The target is the MTTase N-terminal domain of ribosomal protein uS12 methylthiotransferase RimO from Lawsonia intracellularis.

Target sequence: LRCHAISLGCPKNRVDTERLLGSLGIPLTFIDYPNNADFVFINTCSFIHTAVQESVNTILQLVADVEELSEKPFIIVAGCFVGRYGEKILKKDIPEVDLWLDNKEIESWNEQILLALN

Starting nanobody, numbered sequentially: QVQLVESGGGVVQPGRSLRLSCAASGFTYEPSWMGWYRQAPGKQRELVARILGLLGATNYADSVKGRFTISRDNSKNTMYLQMNSLKPEDTAVYYCAAGVSLGGGSWEQHWGQGTQVTVSS

Computed backbone of the complex, before any changes:
């Protein structure tokens, strides 16, 4: 599977995201663009106001970037942004996202991702 | 039936302002989001601005940040796009759009017919 991963916050967050996704036990190729990706993974941060706005901008820009693709990737958004606002509100406001992963449930992310991608 | 009707387009000189309006009606469910897209001749349609229904958060294309402002007046079921400091590059057909969740993970998108904005010297 081809994955486009976006990690917000510090530069090391990208490495941590790729380590998490690499632990899924399926073959992944990380790519720099959402074009031709099987799924996109956005790891968010929401500790301060600017991090919240960065998360919103990143999610909505990604949604817009893939909107016109003939083969849209599966969109996964995870992390503190999800924990802050809750899946129910986020599903209502941004229906284009396929899977929301709350940072309080990080222990189950691998299982949830594998189930959704299957 | 959902209807989105744009108005306020026209021809203006560079540096001037326009305000677009989108009158919305016929929603069974509150829209998930509303927004403005634009399409210039020979280009793909692009997102200009979006406003989320519950969170109220906004997002803008980089090319319009600081110049355009999206807003909503729920008492009139109307969304606006205030366009300041217009440039010839802003010339396009502007579309009002809305996303609506149908429940069960399904959703759909609705579009207006568009209003022309032309910025020329």
């Amino acid at each position: 599977l081809r994955c486009h991963a976006i990690s917000l916050g510090c530069p090391k967050n990208r490495v941590d995201t790729e380590r998490l996704l690499g632990s899924l036990g399926i073959p992944l190729t990380f790519i720099d663009y959402p074009n031709n990706a099987d799924f996109v993974f956005i790891n968010t941060c929401s500790f301060i106001h600017t991090a919240v706005q960065e998360s919103v901008n990143t999610i909505l820009q990604l949604v817009a970037d893939v909107e016109e693709l003939s083969e849209k990737p599966f969109i996964i958004v995870a992390g503190c942004f999800v924990g802050r606002y809750g899946e129910k509100i986020l599903k209502k406001d941004i229906p284009e996202v396929d899977l929301w992963l709350d940072n309080k449930e990080i222990e189950s992310w691998n299982e949830q991702i594998l189930l959704a991608l299957n | 039936q959902v209807q989105l009707v744009e108005s306020g387009g026209g021809v203006v000189q560079p540096g001037r302002s326009l305000r677009l309006s989108c009158a919305a009606s016929g929603f069974t469910y509150e829209p998930s989001w509303m927004g403005w897209y634009r399409q210039a001749p020979g280009k793909q349609r692009e997102l200009v601005a979006r406003i989320l229904g519950l969170l109220g958060a906004t997002n803008y294309a980089d090319s319009v940040k600081g110049r355009f402002t999206i807003s909503r007046d729920n008492s009139k079921n109307t969304m606006y796009l205030q366009m300041n400091s217009l440039k010839p590059e802003d010339t396009a057909v502007y579309y009002c759009a809305a996303g609506v969740s149908l429940g069960g993970g399904s959703w759909e998108q609705h579009w207006g017919q568009g209003t022309q904005v032309t910025v020329s010297s």

All structures and outcomes here are computed predictions, not measurements.

## Step 1: S32K+T58Q+N59I

Binder S32 hydrogen-bonds to the backbone of target K92, the T58 backbone to target Q53, and N59 to target N57. The predicted effect of replacing all three is to reduce binding sharply.

I59 lies against target Q53, V56 and N57, but all three hydrogen bonds disappear. Their loss may explain the decline, though no single mutation can be blamed.

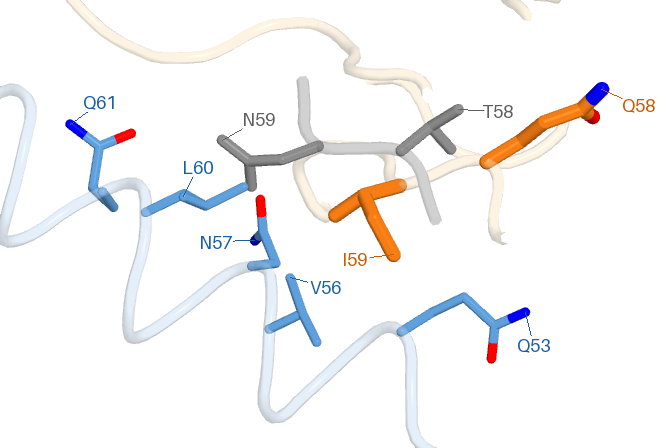
N59I and T58Q near target Q53, V56, N57, L60 and Q61, with old side chains gray, new ones orange and target residues blue. Here and below, any dashes link polar atoms that lie close in one sampled model; only those that persist from model to model count as bonds in the text.

## Step 2: L54I

Binder L54 touches target I89, K92 and D93, and its backbone bonds to D93. L54I leaves the binder's predicted potency about the same.

Isoleucine keeps these contacts, suggesting that either branching pattern fits.

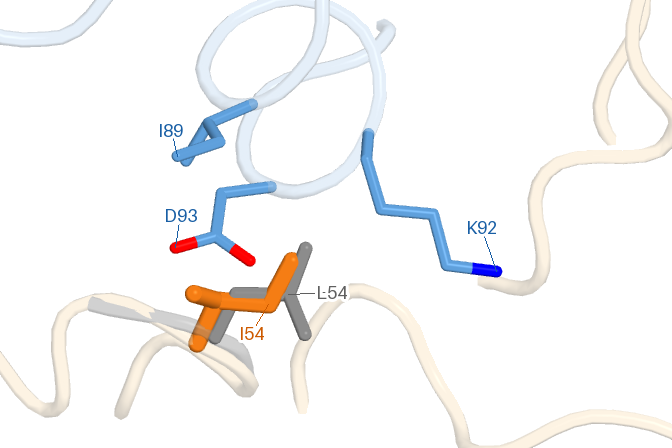
L54I beside target I89, K92 and D93.

## Step 3: E30M+S32V+G53N

Binder E30, through its backbone, and S32 both hydrogen-bond to target K92, while G53 grazes target D93. The mutant is expected to bind far less avidly than the working design.

No reliable pose emerges. Losing the serine hydroxyl or glycine's flexibility could matter, but there are no contacts to confirm either idea.

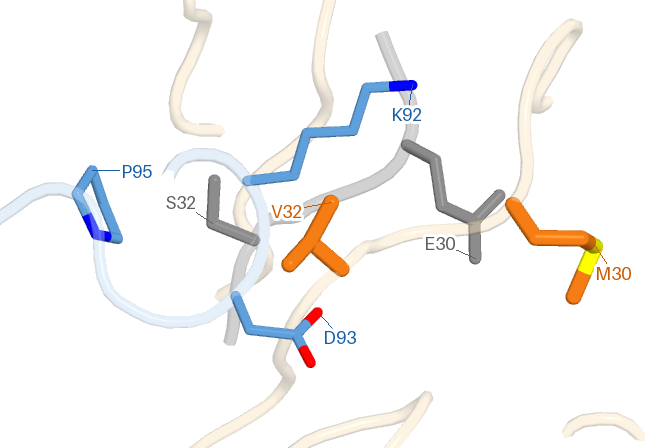
S32V and E30M near target K92, D93 and P95.

## Step 4: L52Y+G53E

Binder L52 rests against target L60, D93 and I94, with G53 just reaching D93. The variant loses predicted affinity.

The pose shifts, and Y52 hydrogen-bonds to target E96. E53 forms a salt bridge with target K92 but also approaches the negative D93. Repulsion, added bulk or both may outweigh the new bonds.

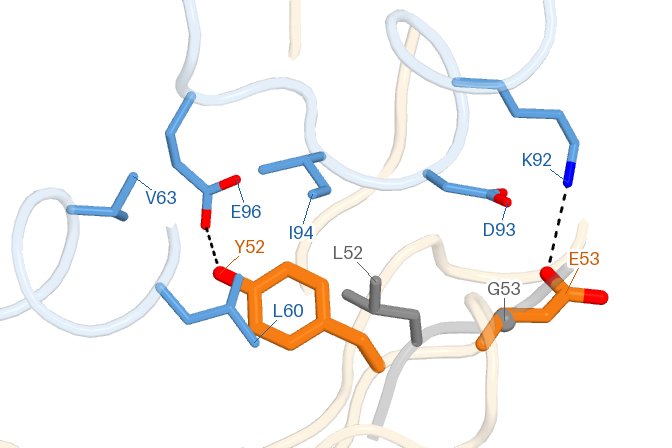
L52Y and G53E among target L60, K92, D93, I94 and E96.

## Step 5: W33S+L54F+W107V

Binder W33 hydrogen-bonds to target E96, L54 touches target I89, K92 and D93, and W107 covers target P95 and E96. The variant does essentially nothing to predicted binding.

S33 scarcely reaches the target, F54 keeps the backbone bond to D93, and V107 still meets P95. Neither tryptophan appears essential.

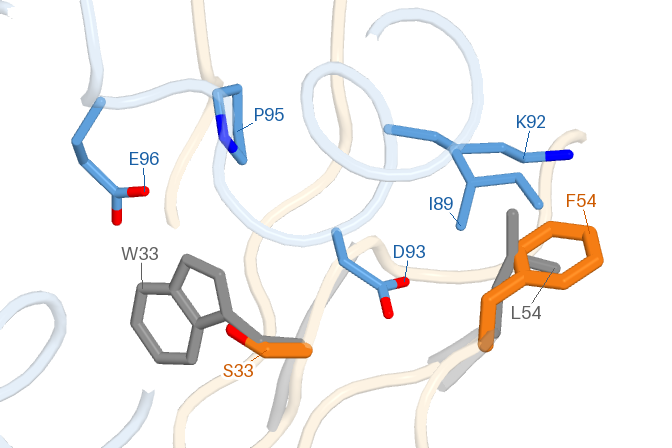
L54F and W33S near target I89, K92, D93, P95 and E96.

## Step 6: A57I

Binder A57, in CDR2, touches V56 on a target helix. A57I renders the binder more potent in the prediction and enters the working design.

I57 has the same partner. Its larger aliphatic side chain probably covers the hydrophobic valine more fully than a methyl group can.

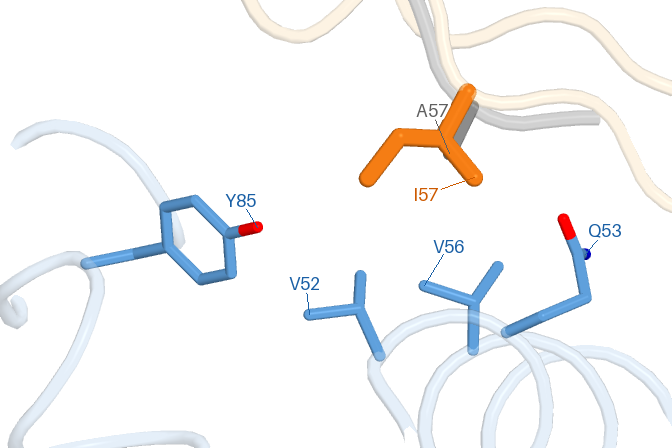
A57I beside target V52, Q53, V56 and Y85.

## Step 7: L54I+S106Y

Binder L54 lies against target I89, K92 and D93, whereas S106, in CDR3, has no stable partner. The mutant is expected to bind about as avidly as the working design.

I54 preserves the contacts and Y106 adds no lasting ones, consistent with the unchanged result.

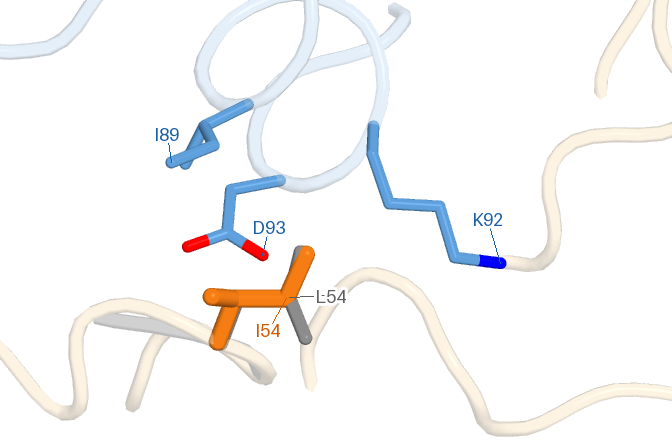
L54I against target I89, K92 and D93.

## Step 8: G53I+S101L+S106Y

Binder G53 brushes target D93, and neither CDR3 serine makes a persistent contact. The variant roughly keeps its predicted affinity and is not adopted.

The I53 backbone bonds to target D93, and L101 reaches target K92. Extra contacts alone evidently do not ensure a gain.

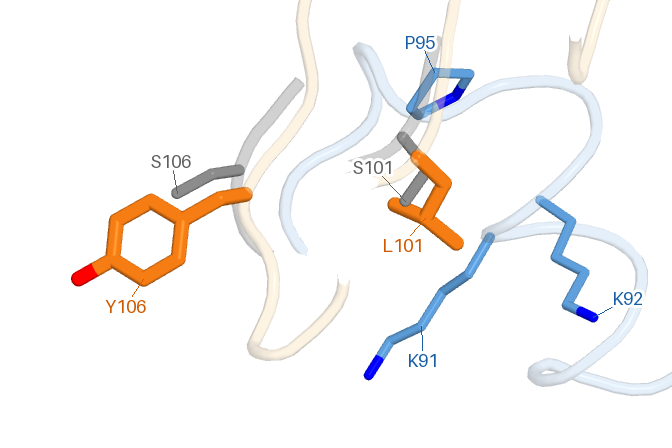
S101L and S106Y near target K91, K92 and P95.

## Step 9: S101L+S106Y

The same two unengaged serines change, now with binder G53 retained. The predicted effect is to improve binding, and both mutations join the working design.

L101 meets target K91 and K92, plausibly along their hydrocarbon stems. Y106 still lacks a stable partner, but neither mutation is tested alone. Comparison with step 8 suggests that G53I offsets the benefit in this background.

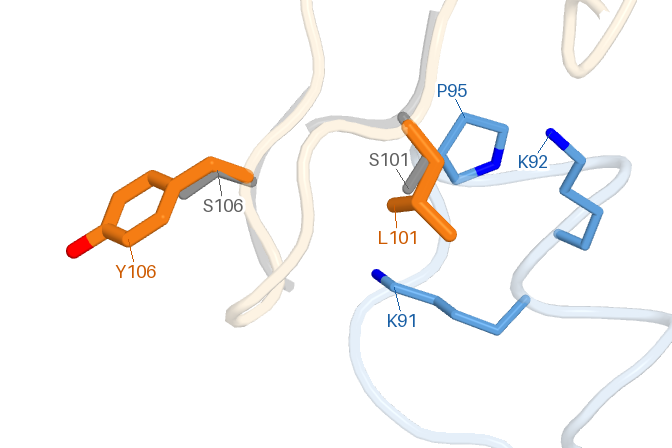
S101L and S106Y alongside target K91, K92 and P95.

## Step 10: L52R

Binder L52 now touches target D93 and I94. L52R is predicted to render the binder far less potent.

The complex has no dependable pose. Together with step 4, this suggests that the site suits leucine better than a larger, more polar residue.

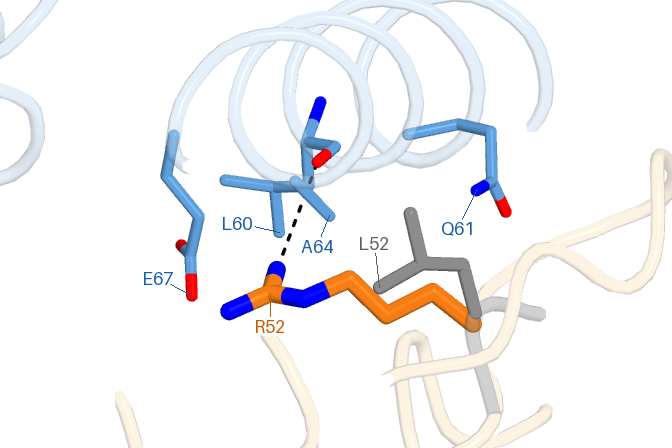
L52R, with the old binder laid onto the new pose, near target L60, Q61, A64 and E67.

## Step 11: G53S+L54I+G105Q

Binder G53 and G105 graze target D93 and K91, respectively, while L54 touches target I89, K92 and D93. The mutant is expected to bind much as the working design does.

S53 gains a backbone bond to target D93, I54 keeps leucine's contacts, and Q105 stays marginal. Losses elsewhere, including binder L101 against target K91, may cancel any benefit.

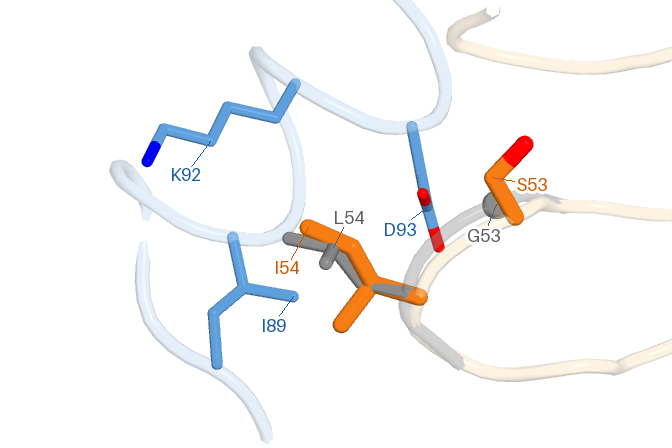
L54I and G53S beside target I89, K92 and D93.

## Step 12: G53I+L54I+T58Y

Binder G53 and L54 adjoin target D93, and the T58 backbone bonds to target Q53. The variant gains slightly in predicted affinity and becomes the working design.

I53 adds a backbone bond to target D93, I54 loses target I89, and Y58 only brushes target Q53. Binder framework residues Q44 and R45 gain hydrogen bonds to target D65 and E68. These may help, but the contacts single out no mutation.

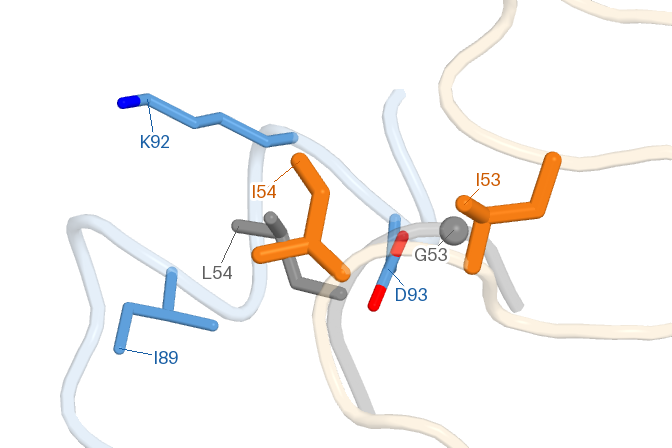
L54I and G53I beside target I89, K92 and D93.

## Step 13: W107S

Binder W107 covers target P95 and E96 and bonds to the P95 backbone. W107S does essentially nothing to predicted binding.

Serine still touches P95, and binder Q109 switches its hydrogen bond from target E67 to E96. As in step 5, the large ring seems dispensable.

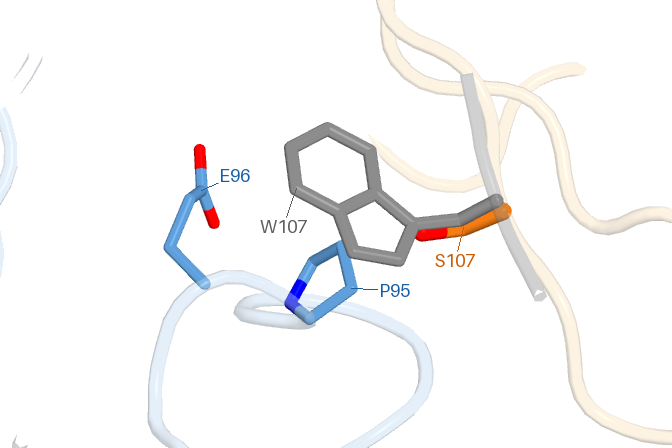
W107S beside target P95 and E96.

## Step 14: L55Y

Binder L55 nestles against target Y85, I89 and D93, with a backbone bond to D93. L55Y renders the binder much less potent in the prediction.

No trustworthy pose is found. A rigid phenol ring may not fit the space that leucine occupies.

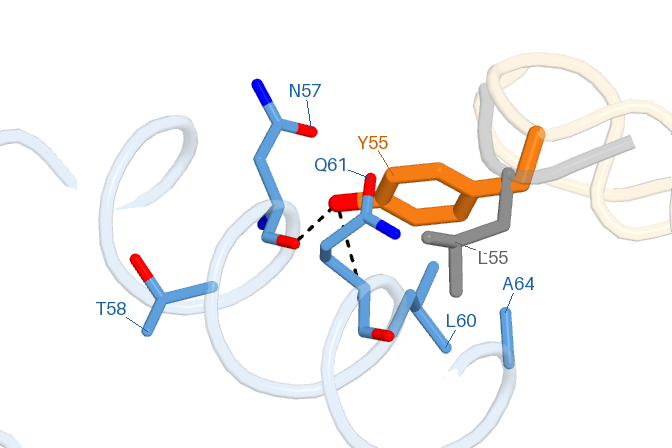
L55Y, with the old binder laid onto the new pose, near target N57, T58, L60, Q61 and A64.

## Step 15: I57Y+W107L

Binder I57 touches target V56, and W107 lies over target P95 and E96. The mutant is expected to bind far less avidly than the working design.

Y57 reaches target H49, V52 and V56 and bonds to Y85, but the framework bonds gained in step 12 vanish. L107 still touches both partners. Since position 107 tolerates other replacements, the tyrosine is the likelier cause, perhaps because its bulk changes how the binder sits.

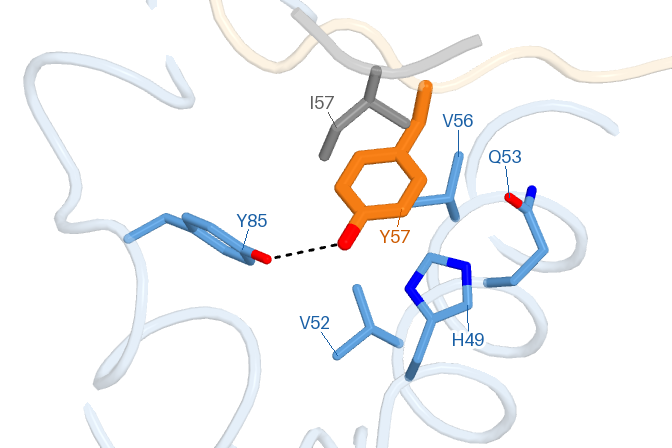
I57Y among target H49, V52, Q53, V56 and Y85.

## Step 16: I54L

Binder I54 touches target K92 and D93. With leucine restored, the variant roughly keeps its predicted affinity.

L54 regains target I89 and retains the backbone bond to D93, so the two isomers again appear interchangeable.

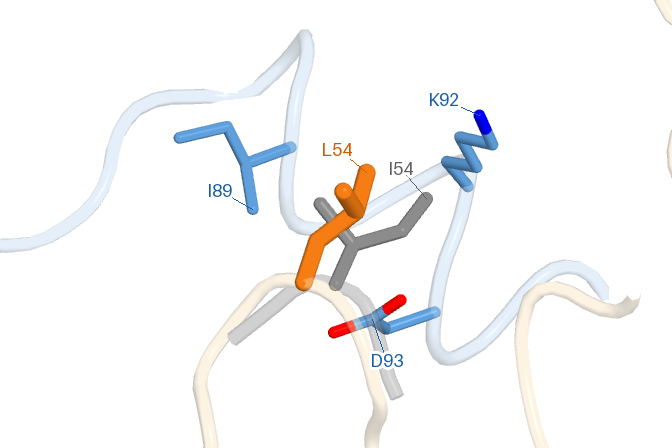
I54L beside target I89, K92 and D93.

## Step 17: I53G+I54L+L101S

Binder I53 and I54 bond through their backbones to target D93, and L101 touches target K92. Reverting all three does essentially nothing to predicted binding, and the working design stands.

Both backbone bonds persist, and S101 also meets K92. This may explain the tolerance, and it cautions against crediting L101 alone for step 9.

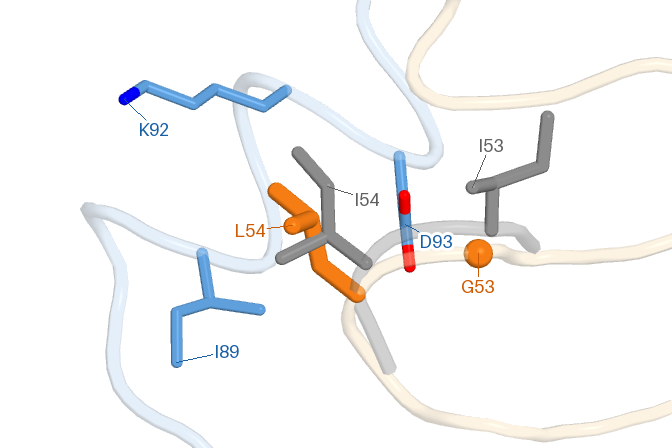
I54L and I53G beside target I89, K92 and D93.

## What the predictions favor

The best design comes from step 12 and carries G53I+L54I+A57I+T58Y+S101L+S106Y. Its predicted binding is far stronger than that of the starting nanobody.

Final sequence: QVQLVESGGGVVQPGRSLRLSCAASGFTYEPSWMGWYRQAPGKQRELVARILIILGIYNYADSVKGRFTISRDNSKNTMYLQMNSLKPEDTAVYYCAAGVLLGGGYWEQHWGQGTQVTVSS

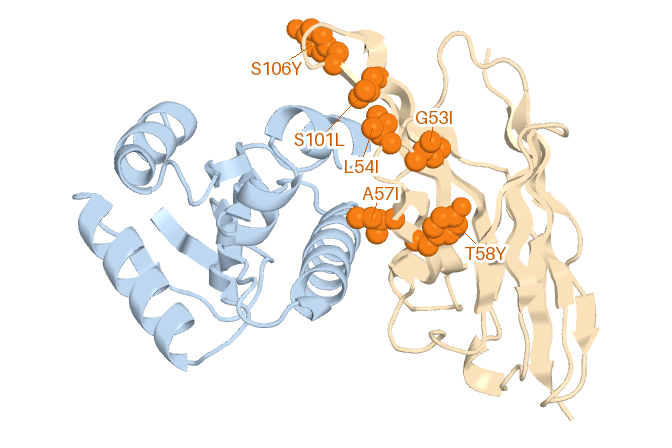
The final complex, with the target pale blue, the binder pale orange and mutated side chains as orange spheres.

The predictions favor an interface centered on CDR2, with medium-sized aliphatic side chains: binder L52 against target I94, L55 against target Y85 and I89, and I57 against target V56. A57I is the only gain traced to a single mutation. The backbone of binder residues 53 to 55 bonds to target D93, and position 54 accepts leucine, isoleucine or, in one combination, phenylalanine.

Around this core, the best design keeps binder S32 bonded to the target K92 backbone, R50 paired with target E96, and N59 against target V56 and L60, though none is tested alone. S101L+S106Y helps as a pair, while position 107 tolerates small residues.

The predictions disfavor arginine at binder position 52, tyrosine at 55 and probably tyrosine at 57. Combinations that replace S32 or put an acidic residue beside target D93 also fare poorly.